Q: What are the two proteins?

A: The target is a DUF2750 domain-containing protein from Gammaproteobacteria, possibly just one domain, and the binder is a 126-residue nanobody. All structures and binding outcomes here are computed, not measured.

Q: I have their sequences here.

Target: MSKLTSDIQANLELFVAETQQSKLVWGMRNEEGWLSCDSTEFENSEVMPFWSSKEDAQTHNVEEWSDFEVLEIPLDIFVEDWLLTLAEDGVLVGTNWNSQLEGKELEPSDLAKMYLD

Starting binder: QVQLQESGGGLVQAGGSLRLSCAASGNISNSFIVGWYRQAPGKERELVASITGSGSTYYADSVKGRFTISRDNAKNTVYLQMNSLKPEDTAVYYCAAISIFDWTYSGSDASGWAYWGQGTQVTVSS

This is the structural model for those sequences.
Amino acid sequence: MSKLTSDIQANLELFVAETQQSKLVWGMRNEEGWLSCDSTEFENSEVMPFWSSKEDAQTHNVEEWSDFEVLEIPLDIFVEDWLLTLAEDGVLVGTNWNSQLEGKELEPSDLAKMYLD
Amino acid sequence: QVQLQESGGGLVQAGGSLRLSCAASGNISNSFIVGWYRQAPGKERELVASITGSGSTYYADSVKGRFTISRDNAKNTVYLQMNSLKPEDTAVYYCAAISIFDWTYSGSDASGWAYWGQGTQVTVSS
């Protein structure tokens, strides 16, 4: 049962807490690559969404995203390699977007800082 | 475009050491995992070791404790230090690279790696 709500900040905090416990991050990938979307906050910017549980990612495996597969990423690789690469590519990260696709869009470096404290 | 070239192979007696180098042309960014595969005659390629841009490593059980992979991003080069070599280490050793974004399941699946070197022969005599 999903713990995600309309409280976007709480969903971000849950992302950090659950990934630290499980040591896993979940994303969605198809044959063409990992899911990315246009940013709602910045023109000409992409956002790559991630979830802290498999179940919460799977709620989005429908309609236009039905050809995606939900896949795990080890947390240490996510923080140390993925976030750095996404920052270099100018790609934002989405964390625990709820069933209405509402959620934070963060600079990768800002998300990475949440794991340093 | 990334091109990989291995060097450092050769003939060595059992118990000896070799250091393989994998030099990349073009920019291998931190987004690439680099791995060493080997293929003995009549066998399938197997992943021996891999290293991420941040330096996280993997080793096959058969080489753990004897082989060390390292990465010098400034020189675009990955090294495989091979110690305590055994005759069963005899193989052609291949350098391979894959984008972190193509990493989905296991670094052992050779079909997913985007770039391969031509290979360097390592022969360990008894």
């Amino acid at each position: 049962m999903s713990k995600l709500t309309s409280d976007i900040q709480a969903n971000l905090e849950l992302f950090v807490a659950e990934t630290q416990q499980s040591k896993l991050v979940w994303g969605m990938r198809n044959e063409e690559g990992w899911l990315s979307c246009d940013s709602t906050e910045f023109e000409n910017s992409e956002v790559m969404p991630f979830w802290s549980s498999k179940e919460d990612a799977q709620t989005h495996n429908v309609e236009e995203w039905s050809d995606f597969e939900v896949l795990e990423i080890p947390l240490d690789i996510f923080v140390e390699d993925w976030l750095l690469t996404l920052a270099e590519d100018g790609v934002l990260v989405g964390t625990n977007w709820n069933s209405q696709l509402e959620g934070k869009e963060l600079e990768p470096s800002d998300l990475a800082k949440m794991y340093l404290d | 475009q990334v091109q990989l070239q291995e060097s450092g192979g050769g003939l060595v007696q059992a118990g000896g050491s070799l250091r393989l180098s994998c030099a990349a042309s073009g920019n291998i960014s931190n987004s690439f995992i680099v791995g060493w595969y080997r293929q003995a005659p009549g066998k399938e390629r197997e992943l021996v070791a891999s290293i991420t841009g941040s330096g996280s490593t993997y080793y096959a059980d058969s080489v753990k404790g004897r082989f060390t992979i390292s990465r010098d991003n400034a020189k675009n080069t990955v090294y495989l230090q091979m110690n305590s070599l055994k005759p069963e280490d005899t193989a052609v050793y291949y350098c391979a690279a894959i984008s972190i974004f193509d990493w989905t399941y296991s670094g052992s699946d050779a079909s997913g790696w985007a770039y391969w070197g031509q290979g360097t022969q390592v022969t360990v005599s008894s």

Numbering sequentially along each chain, how does the binder sit?

A: Its CDR2 residues Thr52, Gly53 and Ser54 hydrogen-bond to the target's helical Asp81, while Ser31 in CDR1 rests on the target's Thr85. In CDR3, Ile100 and Phe101 lie against the target's Trp82, and Asp102 pairs with the target's Arg29. This design is the current lead, and each round makes replacements in whichever binder holds that place.

Q: The opening round puts proline in place of Ser31, aspartate in place of Ser54, lysine in place of Ile100 and methionine in place of Thr104. The old residues touch, respectively, the target's Thr85, Glu80 and Asp81, Asp81 and Trp82, and, faintly, Arg29. Is binding predicted to weaken?

A: Yes, greatly, and no reliable pose emerges. Aspartate may repel the target's two acids, and lysine may suit Trp82 poorly, but neither replacement is isolated.

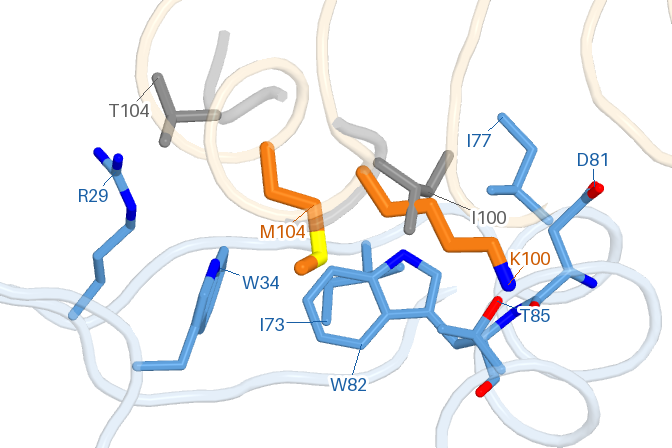
Lys100 and Met104 overlaid near the target's Trp82 and Arg29, with old side chains gray, new ones orange and target residues blue. These views use one predicted model apiece and draw its polar contacts as dashes; some don't hold up in repeat predictions, and the text doesn't count them.

Q: Next come aspartate in place of Ser54, leucine in place of Phe101 and glycine in place of Asp102. Besides Ser54's hydrogen bonds, this involves Phe101's packing against the target's Trp34, Trp82, Thr85 and Leu86, and Asp102's salt bridge. What happens to the complex's predicted strength?

A: It falls sharply, leaving the binder's placement uncertain. Charge repulsion, reduced packing and the lost bridge could each contribute.

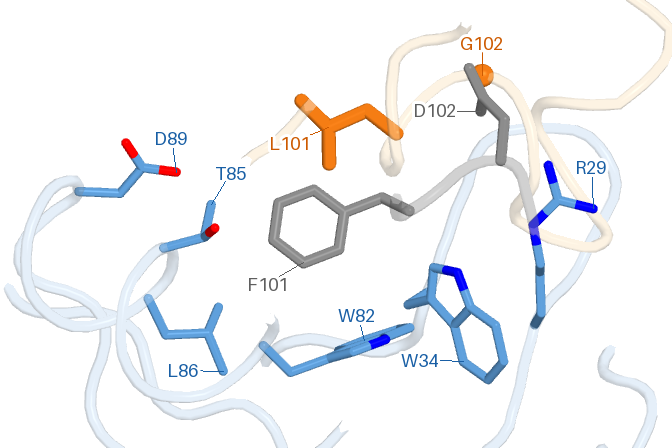
Leu101 and Gly102 overlaid near the target's Arg29, Trp34 and Trp82.

Q: With threonine in place of Ser54, beside the target's acids, and glycine in place of Phe101, against its tryptophans, would the modelled complex be more or less stable?

A: Much less stable, with no trustworthy pose. Glycine probably leaves a hydrophobic surface uncovered, though threonine's extra methyl may also crowd the helix.

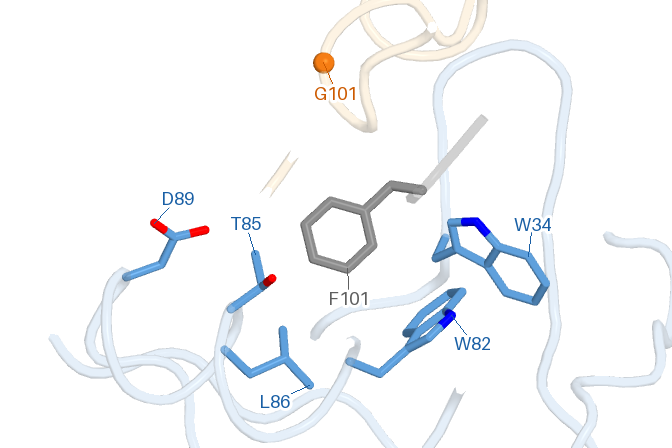
Gly101 overlaid near the target's Trp34, Trp82 and Leu86.

Q: Take alanine in place of both Ser54 and Ser56, methionine in place of Phe101 and aspartate in place of Thr104. Ser54 and Phe101 have the contacts just described, while Ser56 and Thr104 only graze the target's Glu80 and Arg29. A predicted step backward?

A: No, more like standing still. Ala54 keeps the backbone hydrogen bond to the target's Asp81, and Met101 still covers Trp34, Trp82 and Leu86. Ala56 brushes Ile77, and Asp104 has no lasting partner. A small residue at 54 and a long hydrophobic one at 101 seem sufficient here.

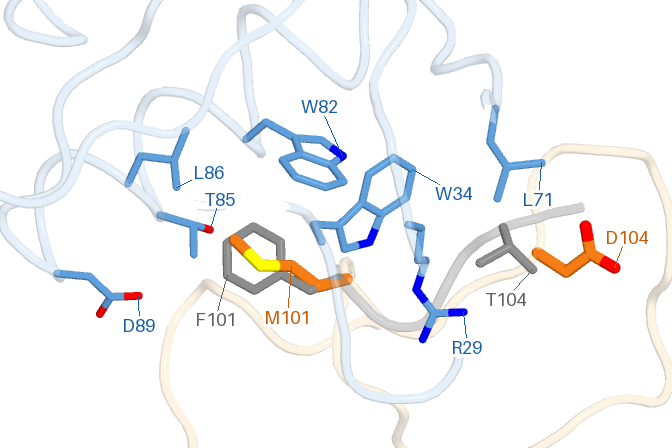
Met101 and Asp104 with the target's Arg29, Trp34 and Trp82.

Q: Now lysine in place of Asn30, tyrosine in place of Ser54, arginine in place of Ile100 and valine in place of Trp103. Asn30 skims the target's helix, Ser54 bonds to it, Ile100 packs against it, and Trp103 has no stable contact. I claim better predicted binding. Agree?

A: Disagree; it comes out worse, without a dependable pose. Bulk at 54 or charge at 100 could be responsible.

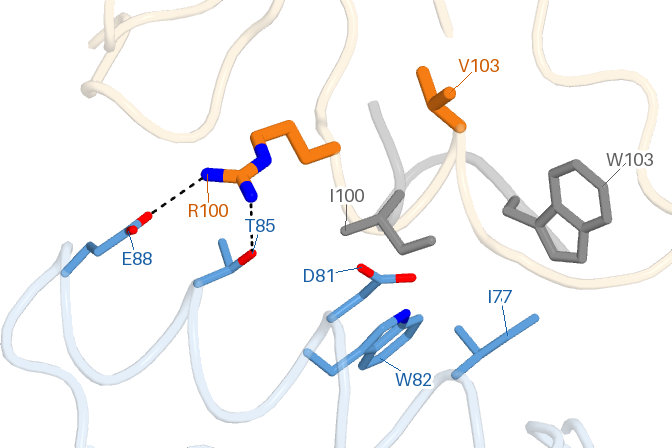
Arg100 and Val103 with the target's Ile77, Asp81 and Trp82.

Q: Does glutamine alone in place of Phe101, the ring against the target's Trp34, Trp82, Thr85 and Leu86, weaken predicted binding?

A: Yes. Gln101 gains a hydrogen bond to the target's Asp89, but of its former packing partners retains only Trp82. The polar bond apparently cannot repay the lost hydrophobic contact.

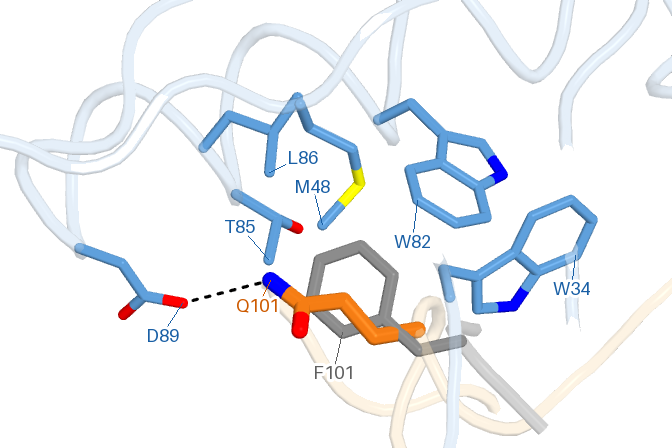
Gln101 with the target's Trp82, Leu86 and Asp89.

Q: The binder's Thr52 hydrogen-bonds to the target's Asp81. What does isoleucine in its place do to the computed strength?

A: It weakens the complex, and the pose becomes uncertain. Isoleucine is similarly branched but larger and lacks the hydroxyl, suggesting that this hydrogen bond matters.

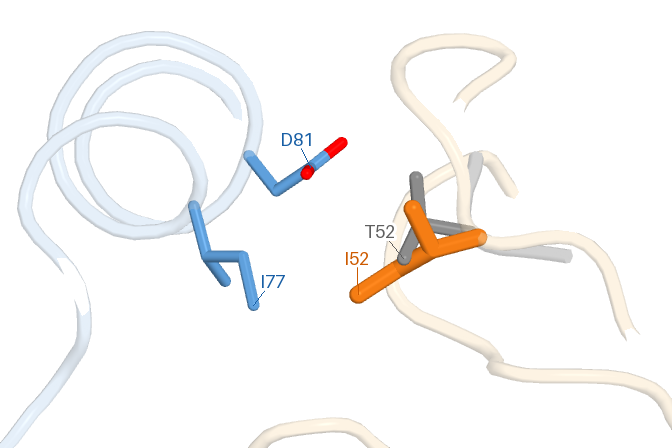
Ile52 with the target's Ile77 and Asp81.

Q: With lysine in place of Asp102, the salt-bridge partner of the target's Arg29, is the modelled complex more or less stable?

A: Far less stable, with no convincing pose. In this design, the reversal probably turns a useful attraction into repulsion.

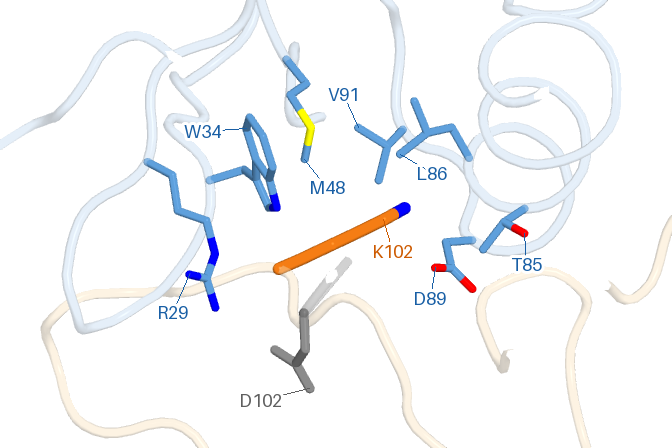
Lys102 overlaid near the target's Arg29 and Trp34.

Q: Would lysine in place of Gly53, whose backbone bonds to the target's Asp81, be a predicted setback?

A: No, it roughly holds level. The binder shifts, Lys53 forms a salt bridge with the target's Glu88, and Thr104 reaches Ile73 and Trp82. But Ser54 stops packing on Glu80 and Ile100 on Trp82, so gains and losses may cancel.

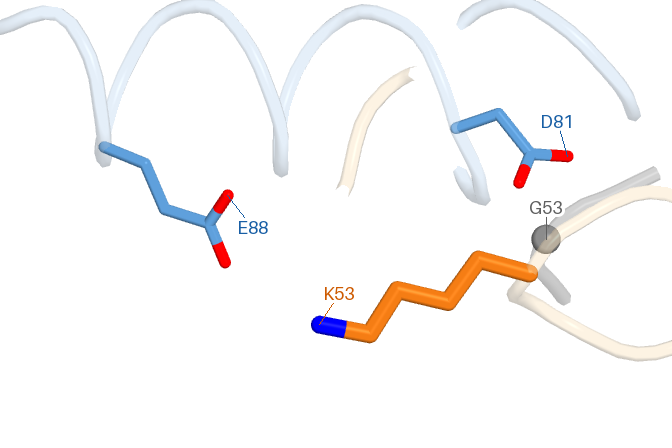
Lys53 with the target's Asp81 and Glu88.

Q: Suppose I claim that asparagine in place of Ser54, which hydrogen-bonds to the target's Glu80 and Asp81, improves predicted binding. Agree?

A: Disagree; it is worse, and no pose is well supported. Asparagine can donate hydrogen bonds too, so size or geometry is the likelier problem.

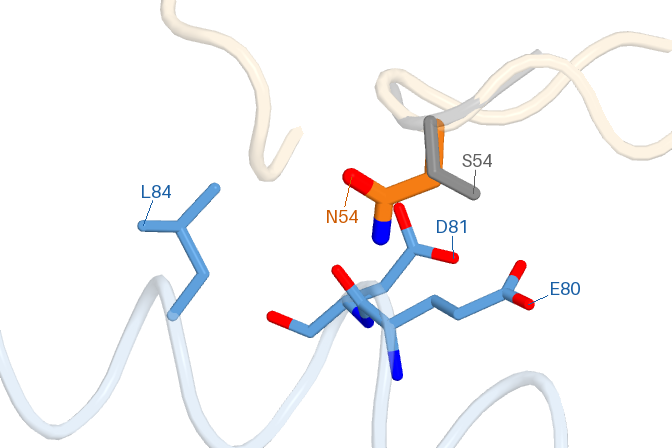
Asn54 overlaid near the target's Glu80, Asp81 and Leu84.

Q: The binder's Ser106 has no consistent target contact. Does tyrosine in its place weaken predicted binding?

A: No, it strengthens it, and this becomes the current lead. Tyr106 only brushes the target's Arg29, but Ile100 gains contact with Thr85, and Thr104 with Trp34 and Ile73. The benefit may be indirect, through the way CDR3 settles.

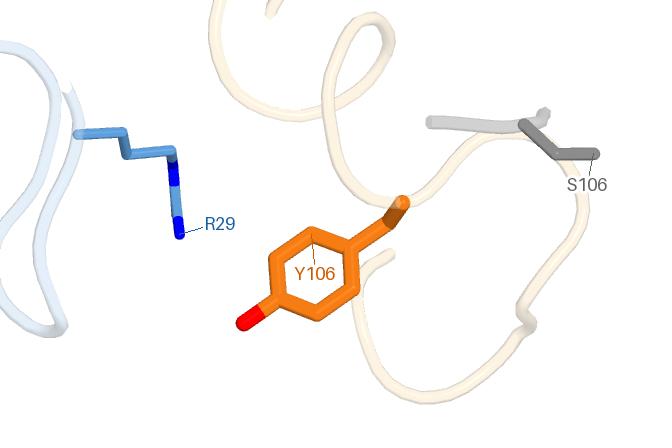
Tyr106 near the target's Arg29, with the earlier binder overlaid.

Q: What do leucine in place of Ile100 and tyrosine in place of Phe101 do to the predicted strength? Ile100 now touches the target's Ile77, Asp81, Trp82 and Thr85, and Phe101 packs against Trp82, Thr85 and Leu86.

A: They raise it, and both carry forward. Tyr101 keeps the ring's packing and adds a hydrogen bond to the target's Asp89, while Leu100 keeps all but Ile77. The pose shifts, bringing the binder's Tyr105 onto Pro74 and Ile77 as Thr104 loses its hold. Tyrosine plausibly offers glutamine's polar bond without the sacrifice, though leucine may share the credit.

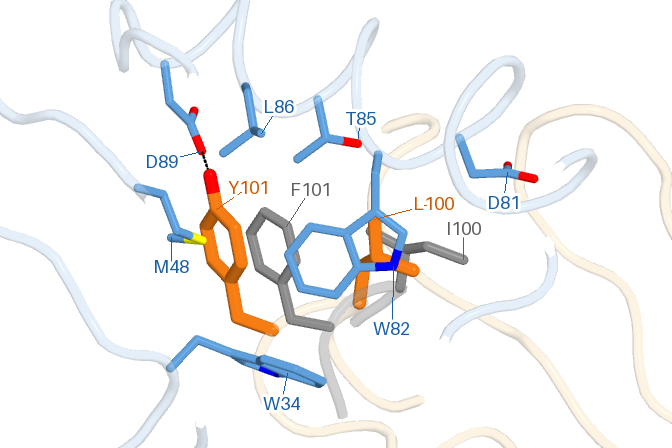
Leu100 and Tyr101 with the target's Trp82, Leu86 and Asp89.

Q: With leucine in place of Ser54, still against the target's Glu80 and hydrogen-bonded to Asp81, would the computed complex be more or less stable?

A: Much less stable. Leu54 packs against Asp81 and Leu84 and keeps its backbone bond, but the hydroxyl's bond disappears, as does Gly53's bond to Asp81. Since alanine was tolerated in combination, bulk seems the greater problem.

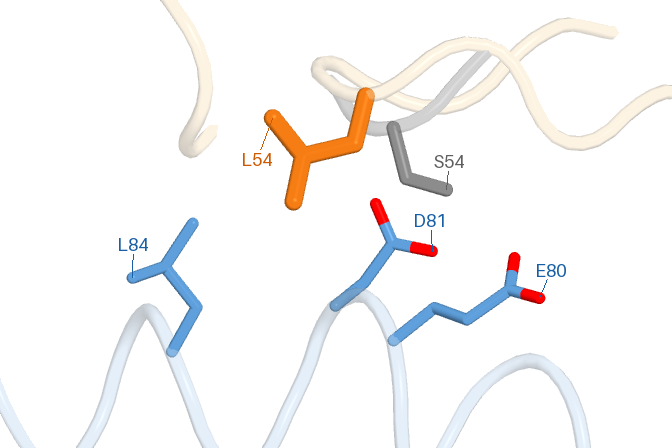
Leu54 with the target's Glu80, Asp81 and Leu84.

Q: Consider glycine in place of Ser31, histidine in place of Ser56 and aspartate in place of Thr104. Ser31 rests on the target's Thr85, Ser56 skims Ile77, Glu80 and Asp81, and Thr104 grazes Leu71. A predicted step backward?

A: No, a step forward, and all three enter the current lead. His56 lies against the target's Asp76, Ile77 and Glu80, hydrogen-bonding to the last, and the binder's Asn30 gains packing on Leu84. Gly31 and Asp104 touch little, so histidine is the likeliest contributor, though it is not tested alone.

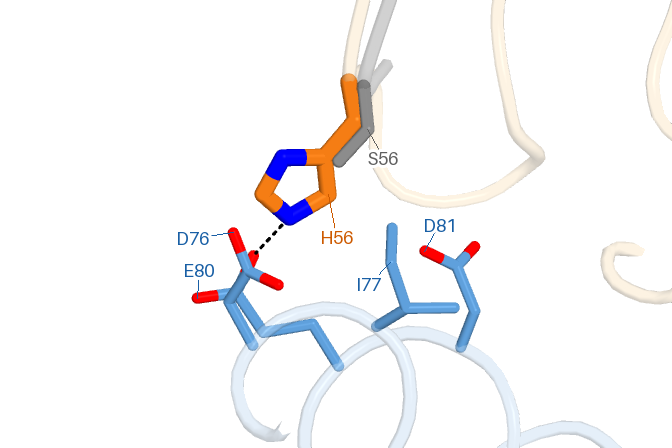
His56 with the target's Asp76, Ile77 and Glu80.

Q: Now histidine in place of Asn30, lysine in place of Leu100 and phenylalanine in place of Tyr106. Asn30 touches the target's Leu84 and bonds to Glu88, Leu100 covers Asp81, Trp82 and Thr85, and Tyr106 has no regular partner. Would you agree this is predicted to bind better?

A: No, far worse, with the placement unresolved. Positive charge at 100 again accompanies a loss, perhaps because it sits against a hydrophobic surface, but always alongside other replacements.

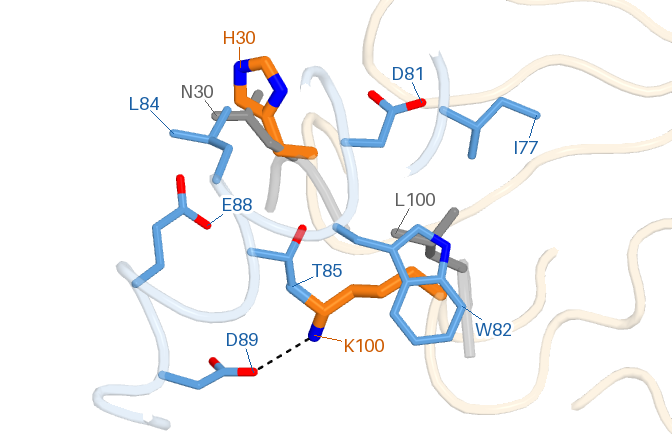
His30 and Lys100 with the target's Trp82, Leu84 and Glu88.

Q: Take glutamine in place of Thr52, glutamate in place of Ser54 and phenylalanine in place of Leu100. All three old residues contact the target's Asp81, the first two through hydrogen bonds. Does predicted binding weaken?

A: Yes, severely, and no credible pose remains. Three larger side chains may crowd Asp81, with glutamate adding repulsion.

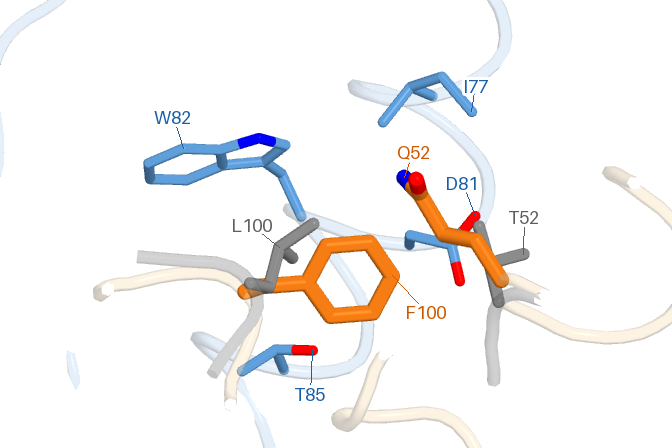
Gln52 and Phe100 overlaid near the target's Asp81 and Trp82.

Q: In the current lead, Asp102 only grazes the target's Arg29. What does lysine in its place do to the predicted strength now?

A: Nothing notable, so the lead stays. Lys102 makes a backbone hydrogen bond with Arg29 and bonds to the backbone of the target's Glu32, while Tyr101 adds packing on Met48 and Asp89. The replacement that was so costly earlier is probably tolerated because there is no longer a salt bridge to break.

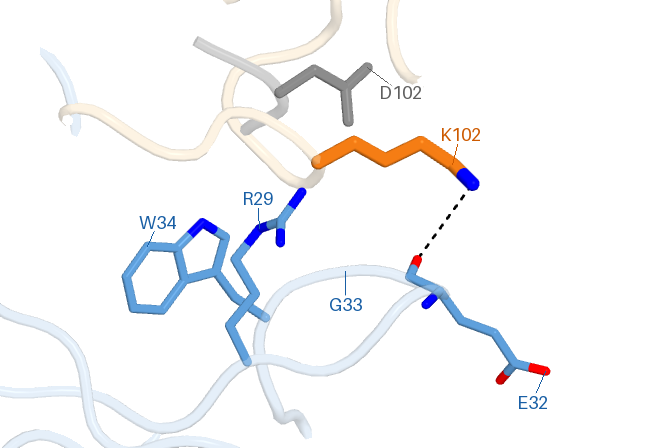
Lys102 with the target's Arg29, Glu32 and Trp34.

Q: Try arginine in place of Asn30, asparagine in place of Tyr58, lysine in place of Asp102 and aspartate in place of Gly107. Asn30 contacts the target's Leu84 and Glu88, Asp102 brushes Arg29, and the others have no steady partners. Is the modelled complex more or less stable?

A: More stable, and all four are kept. Arg30 lies against Leu84 and Glu88, and Lys102 has its backbone bond with Arg29. The binder's Tyr101 and Trp103 make backbone hydrogen bonds with the target's Trp34, and Asp104 packs against Arg29. Asn58 and Asp107 remain without partners. Arginine may suit the acidic surroundings, but the contacts do not single out a cause.

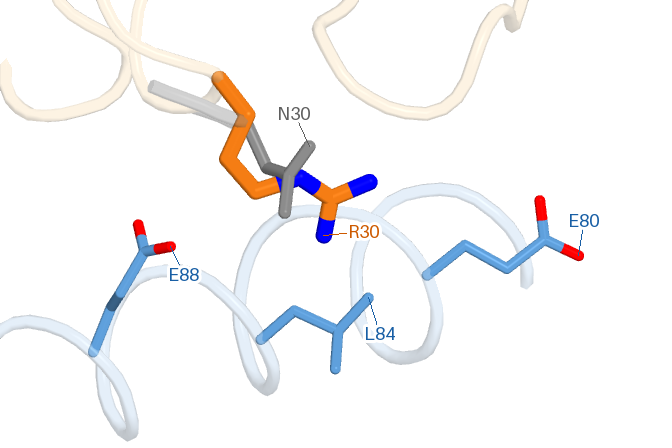
Arg30 with the target's Glu80, Leu84 and Glu88.

Q: Which design is best overall?

A: That last one, which has a confidently modelled interface and is predicted to bind far better than the start.

Final binder: QVQLQESGGGLVQAGGSLRLSCAASGNISRGFIVGWYRQAPGKERELVASITGSGHTNYADSVKGRFTISRDNAKNTVYLQMNSLKPEDTAVYYCAAISLYKWDYYDSDASGWAYWGQGTQVTVSS

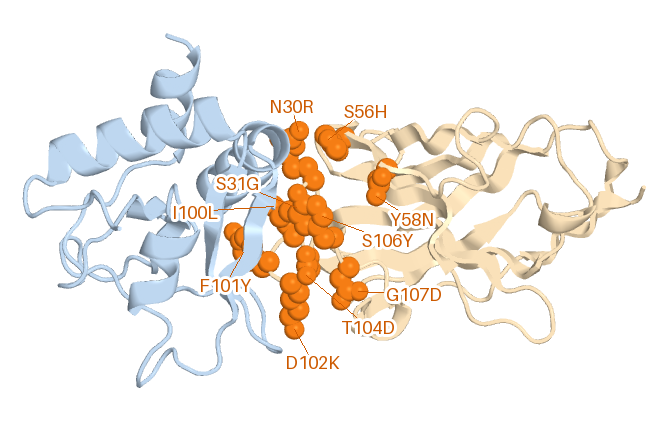
The final complex, with the target pale blue, the binder pale orange and side chains that differ from the start as orange spheres.

Q: So what does this target want from a binder?

A: The predictions favor small CDR2 residues around the target's Asp81: threonine at 52 for its hydroxyl, glycine at 53, though lysine is tolerated, and serine at 54. Histidine at 56 extends this contact toward Asp76 and Ile77.

In CDR3, they favor an aliphatic residue at 100 and a large hydrophobic one at 101 over the target's Trp82, Thr85 and Leu86, with tyrosine also reaching Asp89. Backbone bonds from 101 to 103 hold the target's Arg29 and Trp34. At the edges, the binder's Tyr105 and Tyr106 cover Pro74, and Arg30 covers Leu84 and Glu88.

They disfavor anything larger than serine at 54, losing the hydroxyl at 52, giving up packing at 101 and, less certainly, positive charge at 100. Reversing the charge at 102 looks costly while it forms a salt bridge with Arg29, and tolerable once that bridge is gone.